Researcher: The target is 2-amino-4-hydroxy-6-hydroxymethyldihydropteridine pyrophosphokinase from Calditrichota.

Target sequence: MIYYLSLGSNLGDRRQSLQRALDCLVRLGRLVRLSAVYESEPVGMENQPLFLNMLCILQSDLHPHRFLRKLKAFEVELGRRFASKWGPRIIDIDIVEYDGEVVASSILQIPHKEWERRNFVLIPFKALVPQFVTRTGKPIQLLVEKSPDKSRVNIIFERIY

Starting nanobody sequence: QVQLVQSGGGLVQAGGSLRLSCAASVRTFSKYAMGWYRQAPGKQRELVADIGSSGDTNYADSGKGRFTISRDNAKNTVYLQMNRLKPEDTAVYYCHANKEEEKRSGAWGQGTQVTVSS

A model of the two together, with the target as the first chain:
Amino acid sequence: MIYYLSLGSNLGDRRQSLQRALDCLVRLGRLVRLSAVYESEPVGMENQPLFLNMLCILQSDLHPHRFLRKLKAFEVELGRRFASKWGPRIIDIDIVEYDGEVVASSILQIPHKEWERRNFVLIPFKALVPQFVTRTGKPIQLLVEKSPDKSRVNIIFERIY
Amino acid sequence: QVQLVQSGGGLVQAGGSLRLSCAASVRTFSKYAMGWYRQAPGKQRELVADIGSSGDTNYADSGKGRFTISRDNAKNTVYLQMNRLKPEDTAVYYCHANKEEEKRSGAWGQGTQVTVSS
Repeated sequence: MIYYLSLGSNLGDRRQSLQRALDCLVRLGRLVRLSAVYESEPVGMENQPLFLNMLCILQSDLHPHRFLRKLKAFEVELGRRFASKWGPRIIDIDIVEYDGEVVASSILQIPHKEWERRNFVLIPFKALVPQFVTRTGKPIQLLVEKSPDKSRVNIIFERIY
Repeated sequence: QVQLVQSGGGLVQAGGSLRLSCAASVRTFSKYAMGWYRQAPGKQRELVADIGSSGDTNYADSGKGRFTISRDNAKNTVYLQMNRLKPEDTAVYYCHANKEEEKRSGAWGQGTQVTVSS
């Protein structure tokens, strides 16, 4: 299966957190592509710090719910090693999309229910896969053009490594 | 939902002390973990100290031995006592509240400027 993953970090050494997350992900499969690293304004809660965001494409044999369990274990592992004891996660790993059947369970939605409305996903995704078309036939370019999200998303590093 | 209102910052000479306060607008404050973070110009926001709902504390190296986090559940307030302040402690300090470990969850205070002159 081909998984499209969004990575984000907004505390401490954000670049290192992204690198460590990718080091975990190679244990689940093969990293096919990595986007540039973007800095983005947070969406939602007031006074949040700026995020670093990127997208990656991972080839994995794990089915969605097992794959999710592994991702959650990585977030905990990285948080325990490198974050405050009770603070927010230092790394977010979200499944945006994959090339299999739609998943709609109480713990997992694939496609991710909000990704089409979040510039910090859309902008790296378009850069990485400019010909991507959603399951409802929408080109990624159209999603970027019509995005209701007004947050700024700017490239910061051409490569994570 | 949770609103955090901070107070207690300002300008102080090196070697001085400040106490930061953060009041939470929530009835279940005793179930929240609280933390203090800081962000200097051009730098990333980083942990200073946090305190669990049970009262257990955790300190970043930058302020260890000089800073003390505490909480008063009766007043829905968390404090950061900062002693022997250094110019390197100059930053905006942010209070954070988290009911449980959740992705991008929790609330942040508005920030309090601390300026330590040499």

Modeller: All structures and binding effects here are predictions drawn from computed interfaces, not measurements.

Researcher: Numbering each chain sequentially, what does I51W in the binder's CDR2 do?

Modeller: Its predicted effect is positive, so this design becomes the template for further mutations. Ile51 grazes target Trp86, while Trp51 has no lasting target contact, suggesting an indirect benefit. Binder Asn98 moves its hydrogen bond from the backbone of target Trp86 to that of Gly87, and binder Lys103 gains bonds to the target backbone at Lys85 and Gly87. Binder Leu47 leaves target Ser84.

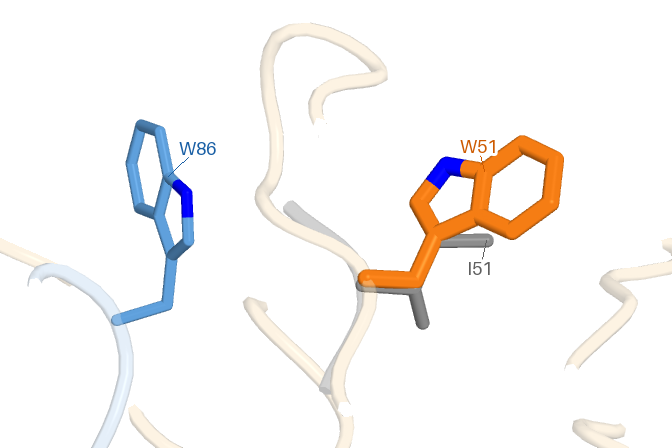
I51W is shown near target Trp86, with the old side chain gray, the new one orange and the target blue. Here and below, any dashes link polar atoms that lie close in one sampled model; the text goes by what most predictions agree on, which may be fewer bonds.

Researcher: What about S105I in CDR3?

Modeller: Predicted affinity is essentially unchanged, and the template stays. Isoleucine, like serine, only brushes target Met45. Binder Lys103 loses its bond to target Gly87, and binder Arg104 loses a salt bridge to target Glu75 and packing against Asp92.

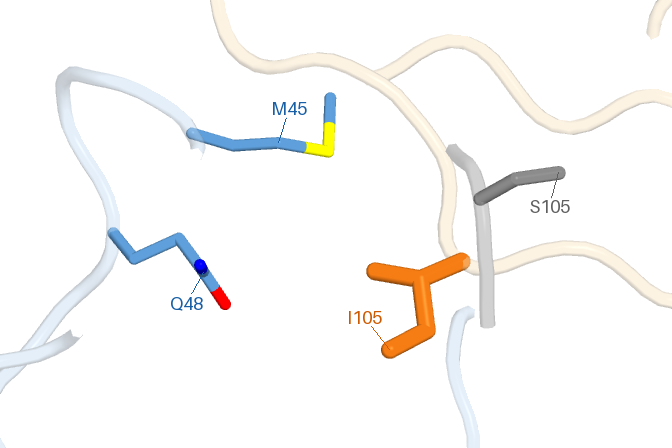
S105I is shown with target Met45 and Gln48.

Researcher: And K103H in the same loop?

Modeller: It ranks about level with the template and is not kept. The lysine's hydrogen bonds to the backbone of target Lys85 and Gly87 give way to histidine packing against target Arg89, perhaps an even trade.

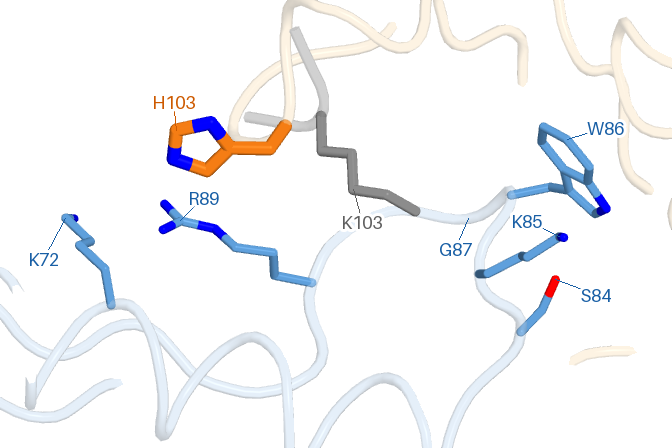
K103H is shown with target Lys85, Trp86, Gly87 and Arg89.

Researcher: How does G52E+D56G+K103Y, spanning CDR2 and CDR3, fare?

Modeller: It ranks far worse. Tyr103 lies against target Trp86 and Arg89, but lacks the lysine's bonds to the target backbone, and Glu52 merely skims target Lys85. Binder positions 50 and 56 both stop packing against target Trp86. Uncovering that ring may be the cost, though no mutation is isolated.

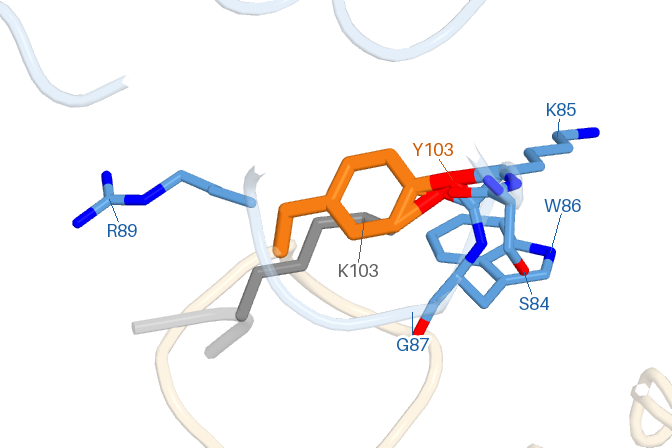
K103Y is shown with target Ser84 through Gly87 and Arg89.

Researcher: What happens with D50N+H96R+E100F+S105K?

Modeller: The predicted effect is strongly negative, and no reliable binding pose emerges. In the template, binder Asp50 hydrogen-bonds to target Ser84, binder Asp50 and Glu100 rest against target Trp86, and binder His96 meets target Pro88. All four mutations make the binder more positive, which may suit a target loop bearing Lys85 and Arg89 poorly.

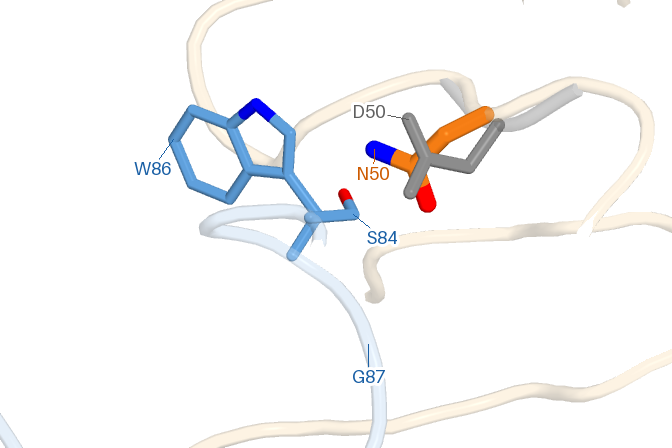
D50N is laid onto the template's pose beside target Ser84, Trp86 and Gly87.

Researcher: And S54Y+D56V+H96V+N98Q?

Modeller: The calculation heavily disfavors it and cannot place the binder with confidence. The design replaces Asp56 against target Trp86, His96 against target Pro88, and Asn98, which bonds to the backbone of target Gly87. A longer amide could misalign that bond, but the valines or the bulky Tyr54 could equally be responsible.

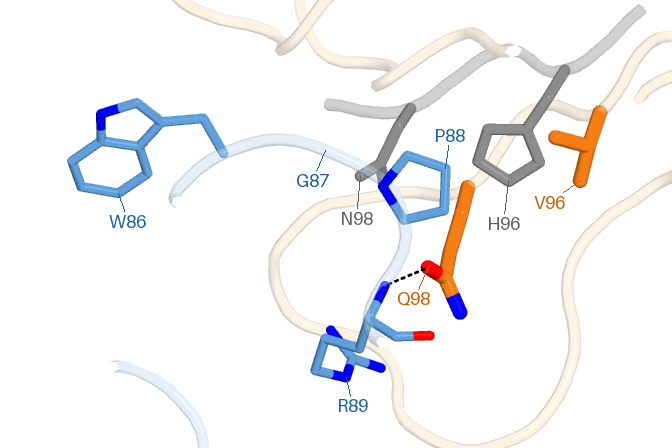
N98Q and H96V are shown with target Trp86 through Arg89.

Researcher: What does G52S+K103H+G106A give?

Modeller: Predicted affinity increases greatly, and this becomes the template. Ser52 supplies a small side chain that settles against target Trp86, which glycine hardly reaches. His103 hydrogen-bonds to the backbone of target Gly87, contacts Pro88 and Arg89, and pairs backbone to backbone with Arg89. Binder Asn98 gains a bond to target Trp86's backbone, while Ala106 remains at the fringe of target Met45. Since K103H alone is neutral, the gain seems to need one or both companions.

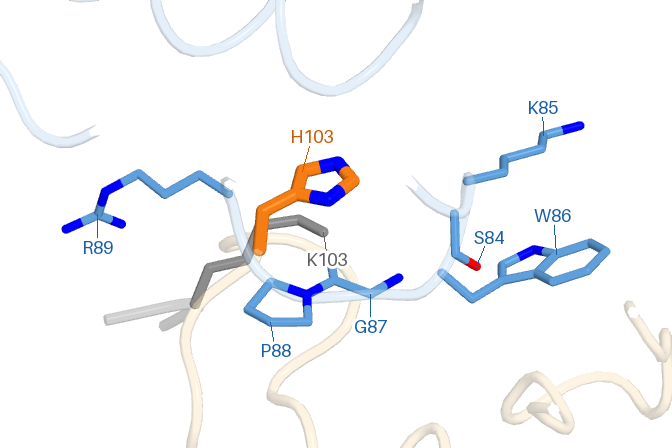
K103H is shown along target Ser84 through Arg89.

Researcher: How about D56S+E102Q+S105I?

Modeller: This is predicted to diminish binding sharply, with no dependable pose. In the template, binder Asp56 sits against target Trp86, Ser105 against target Met45, and Glu102 just reaches target Arg89. Shortening residue 56 may remove support for the tryptophan, but this design alone cannot separate the mutations.

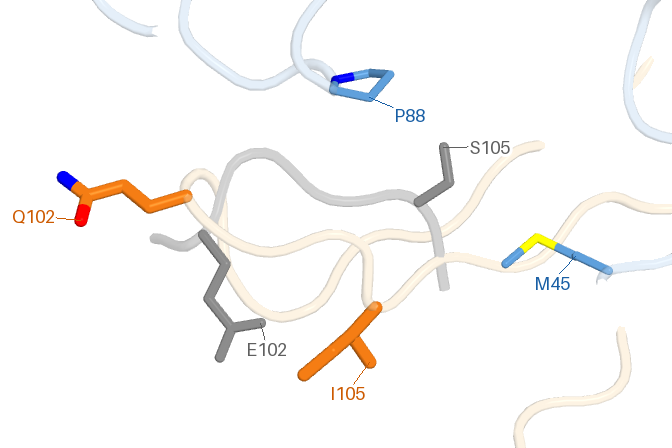
S105I and E102Q are overlaid on the template's pose near target Met45 and Pro88.

Researcher: And D56G+T57N+H103F+A107L?

Modeller: It ranks far below the template, and its placement is uncertain. Glycine removes the Asp56 side chain from target Trp86, and phenylalanine lacks the ring nitrogens that let His103 bond to target Gly87. These seem likelier causes than changing binder Thr57 and Ala107, which scarcely touch the target.

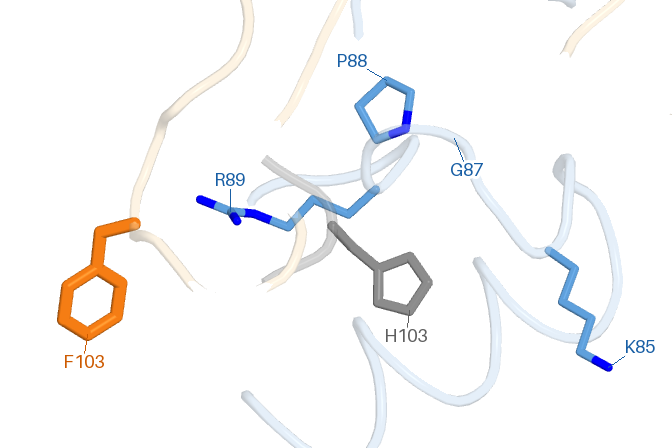
H103F is laid onto the template's pose with target Lys85, Gly87, Pro88 and Arg89.

Researcher: What does K99L in CDR3 do alone?

Modeller: The predicted effect is neutral, so the template stands. Neither side chain keeps contact with the target, which may explain the indifference, although binder His103 loses its packing against target Arg89.

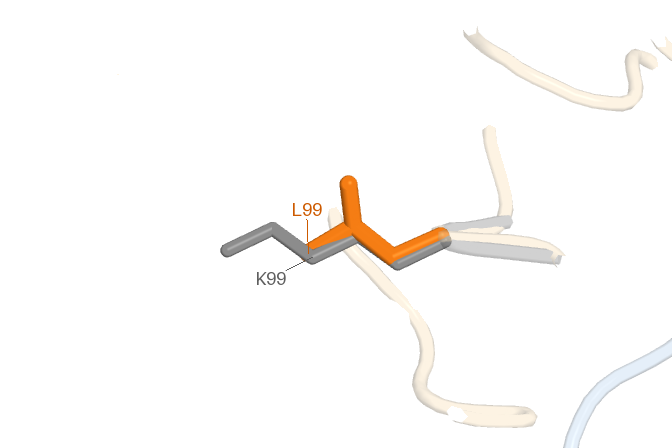
K99L is shown with no target residue close enough to draw.

Researcher: And D50S+T57N+E100L?

Modeller: Predicted affinity decreases steeply, and no convincing complex forms. Binder Asp50 and Glu100 both flank target Trp86 in the template, with Thr57 barely involved. Serine may be too short to keep Asp50's bond to target Ser84, and losing two negative charges may also matter.

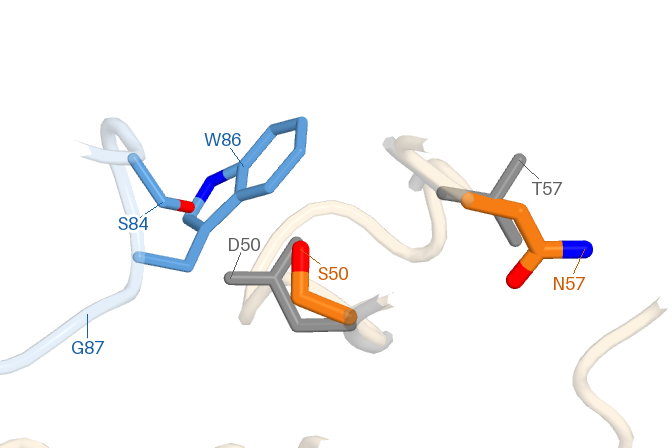
D50S and T57N are overlaid on the template's pose beside target Ser84, Trp86 and Gly87.

Researcher: What about A33G+K99L+E102Q+S105I, in CDR1 and CDR3?

Modeller: It is predicted to boost binding and becomes the template. Gln102 forms a hydrogen bond through its backbone to target Arg89, and Ile105 reaches target Pro88 as well as Met45, a nonpolar pair suited to a branched hydrocarbon. Leu99 stays out of contact, while binder positions 33 and 100 give up packing against target Trp86. No single mutation earns the credit. However, E102Q and S105I are tolerated here, which points toward D56S as the liability in D56S+E102Q+S105I.

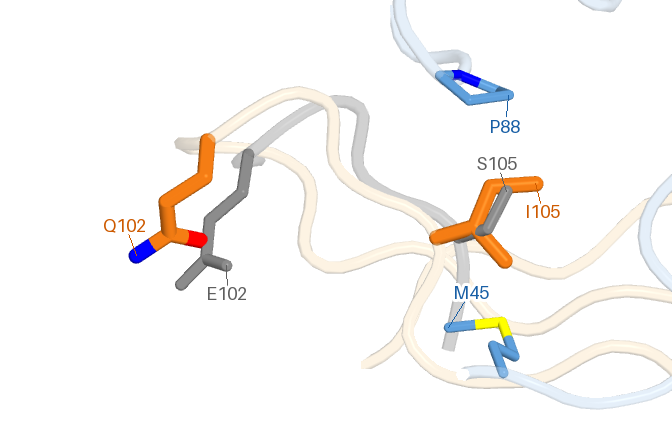
S105I and E102Q are shown with target Met45 and Pro88.

Researcher: How does S52T in CDR2 compare?

Modeller: It ranks worse, so serine stays. Both residues lie against target Trp86, and the contacts do not explain the difference. Threonine's extra methyl group may fit less comfortably.

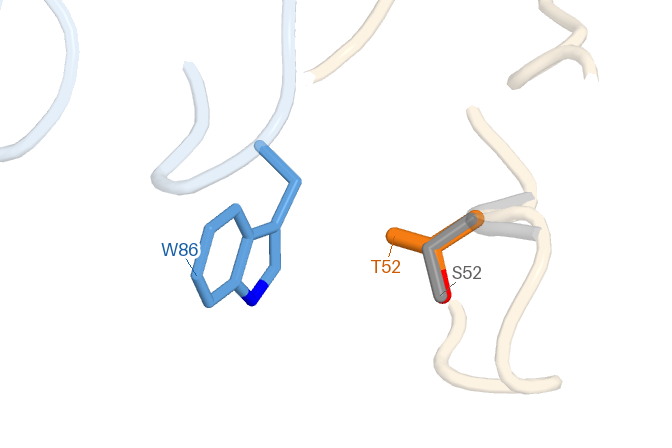
S52T is shown beside target Trp86.

Researcher: And D50E+H103G+R104H+A106Y?

Modeller: This is strongly disfavored by the calculation, with no trustworthy pose. Glutamate keeps Asp50's charge but may overshoot target Ser84, and glycine removes the histidine ring from target Gly87 through Arg89. Binder Arg104 and Ala106 make only glancing contacts, though their replacements could also disturb CDR3.

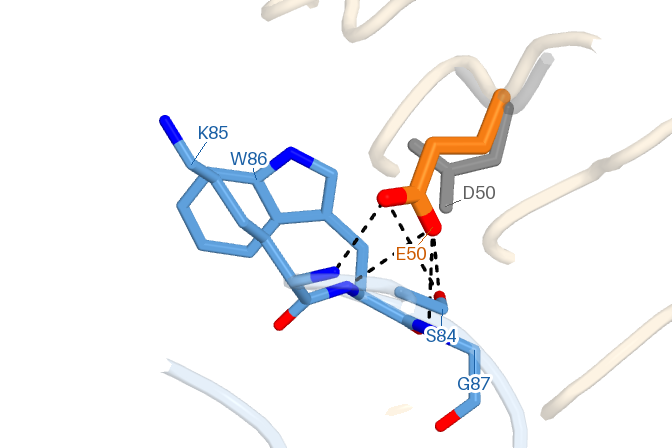
D50E is shown with target Ser84 through Gly87.

Researcher: What comes of D50Q+N98W+E100V?

Modeller: A large drop in predicted affinity, with the pose unresolved. Binder Asn98 bonds to the backbone of target Trp86 and nestles against Gly87 and Pro88, where a tryptophan may not fit. Asp50's bond to target Ser84 is also at risk, whereas Glu100 now only brushes target Trp86.

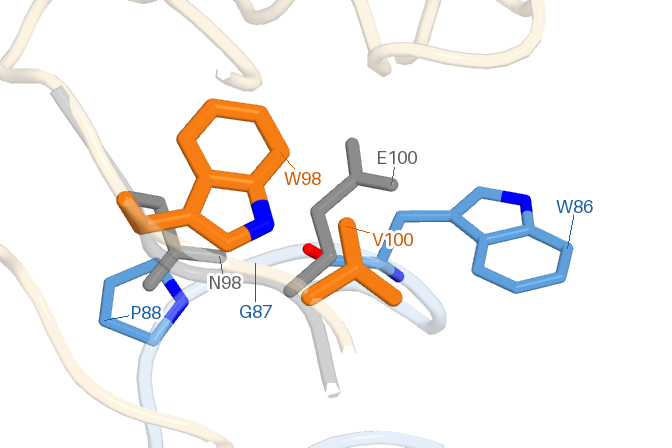
N98W and E100V are laid onto the template's pose with target Trp86, Gly87 and Pro88.

Researcher: And S52Y+E100I+Q102L?

Modeller: It ranks much worse, and the binder has no well-defined position. Tyrosine may crowd target Trp86, consistent with serine outranking threonine there. Gln102 bonds to target Arg89 through its backbone, which leucine could in principle preserve, but two new hydrophobic residues might reshape CDR3.

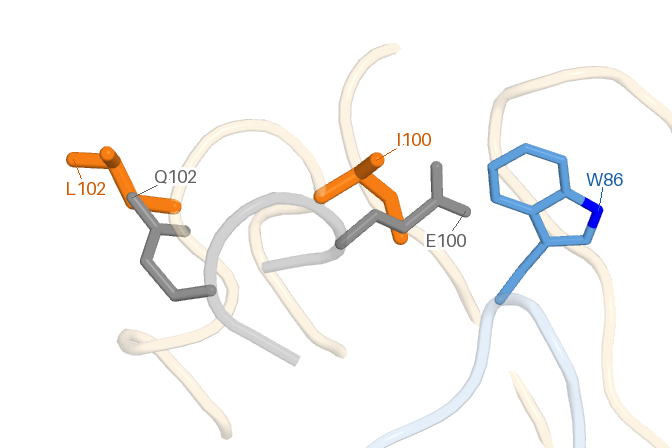
Q102L and E100I are overlaid on the template's pose near target Trp86.

Researcher: What about N98W+E100I+H103E+I105W, all in CDR3?

Modeller: The predicted effect is severely negative, leaving no reliable structure to inspect. Binder Asn98, His103 and Ile105 all meet target Pro88 in the template. Two tryptophans could overfill that space, and glutamate cannot donate a side-chain hydrogen bond to target Gly87 as histidine can.

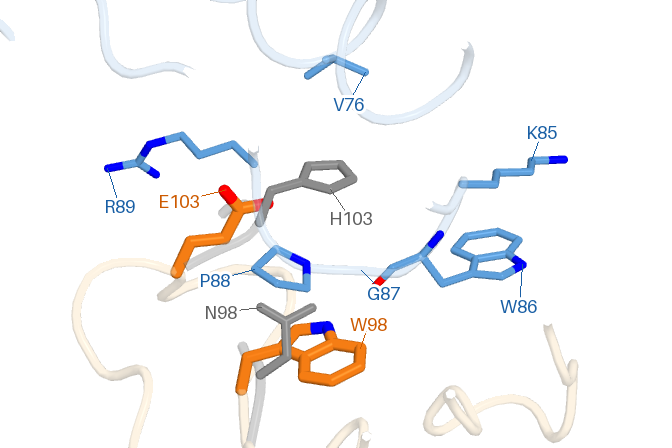
H103E and N98W are laid onto the template's pose with target Val76 and Lys85 through Arg89.

Researcher: And D50L+D56E+E100R+R104E?

Modeller: It is predicted to diminish binding greatly, again without a settled pose. Leucine cannot reproduce Asp50's hydrogen bond to target Ser84. Binder Asp56 now both contacts and hydrogen-bonds to target Trp86, a fit that a longer acid may spoil. The charge reversals at binder positions 100 and 104 could contribute too.

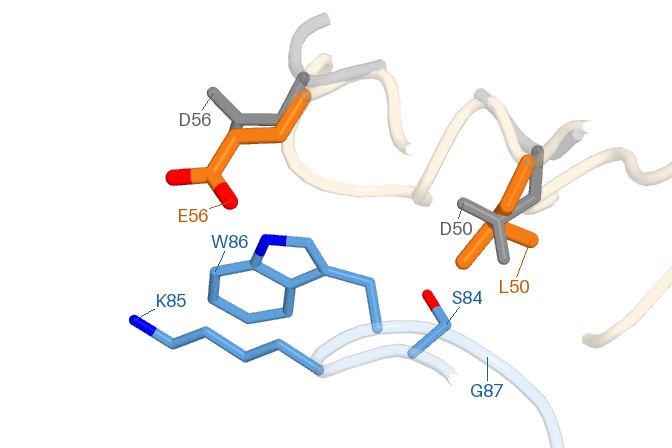
D50L and D56E are overlaid on the template's pose beside target Ser84 through Gly87.

Researcher: Which design ranks best overall?

Modeller: The one carrying A33G+I51W+G52S+K99L+E102Q+K103H+S105I+G106A. It ranks far better than the starting nanobody, and its interface is predicted with confidence.

Final sequence: QVQLVQSGGGLVQAGGSLRLSCAASVRTFSKYGMGWYRQAPGKQRELVADWSSSGDTNYADSGKGRFTISRDNAKNTVYLQMNRLKPEDTAVYYCHANLEEQHRIAAWGQGTQVTVSS

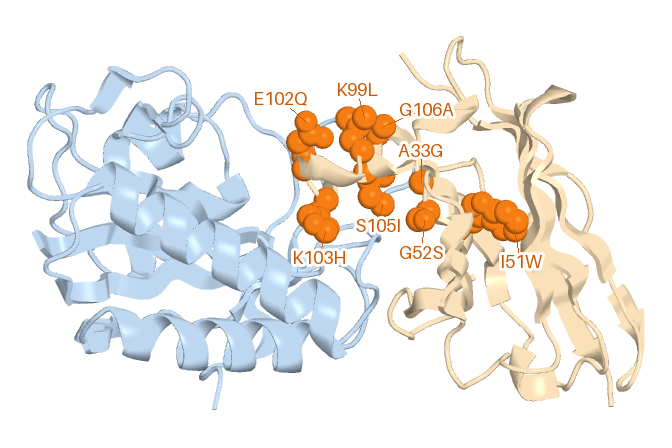
The whole final complex shows the target in pale blue and the binder in pale orange, with side chains that differ from the start as orange spheres.

Researcher: What does this target want from a binder?

Modeller: The predictions favor a close fit around the target loop from Ser84 to Arg89. In CDR2, that means compact polar residues: Asp50 bonding to target Ser84, with Ser52 and Asp56 against target Trp86. Trp51 appears to help indirectly. In CDR3, Asn98 and His103 offer hydrogen bonds to the target loop's backbone, the backbones of Gln102 and His103 engage target Arg89, and His96 rests on target Pro88. Nonpolar Ile105 covers target Met45 and Pro88.

The framework supplies another patch, which no mutation probes. Binder Tyr37, Arg45 and Trp108 surround target Leu11, binder Gln44 hydrogen-bonds to target Arg14, and binder Arg45 and Gly109 bond to target Asn47.

The predictions disfavor going larger than serine at binder position 52, and every design replacing Asp50, Asp56, His96, Asn98 or Glu100 ranks far worse, as does every design removing His103. Apart from S52T, these warnings come from combined mutations, so individual blame is uncertain. Overall, the calculation favors keeping the short hydrogen-bonding side chains and avoiding extra bulk around target Trp86.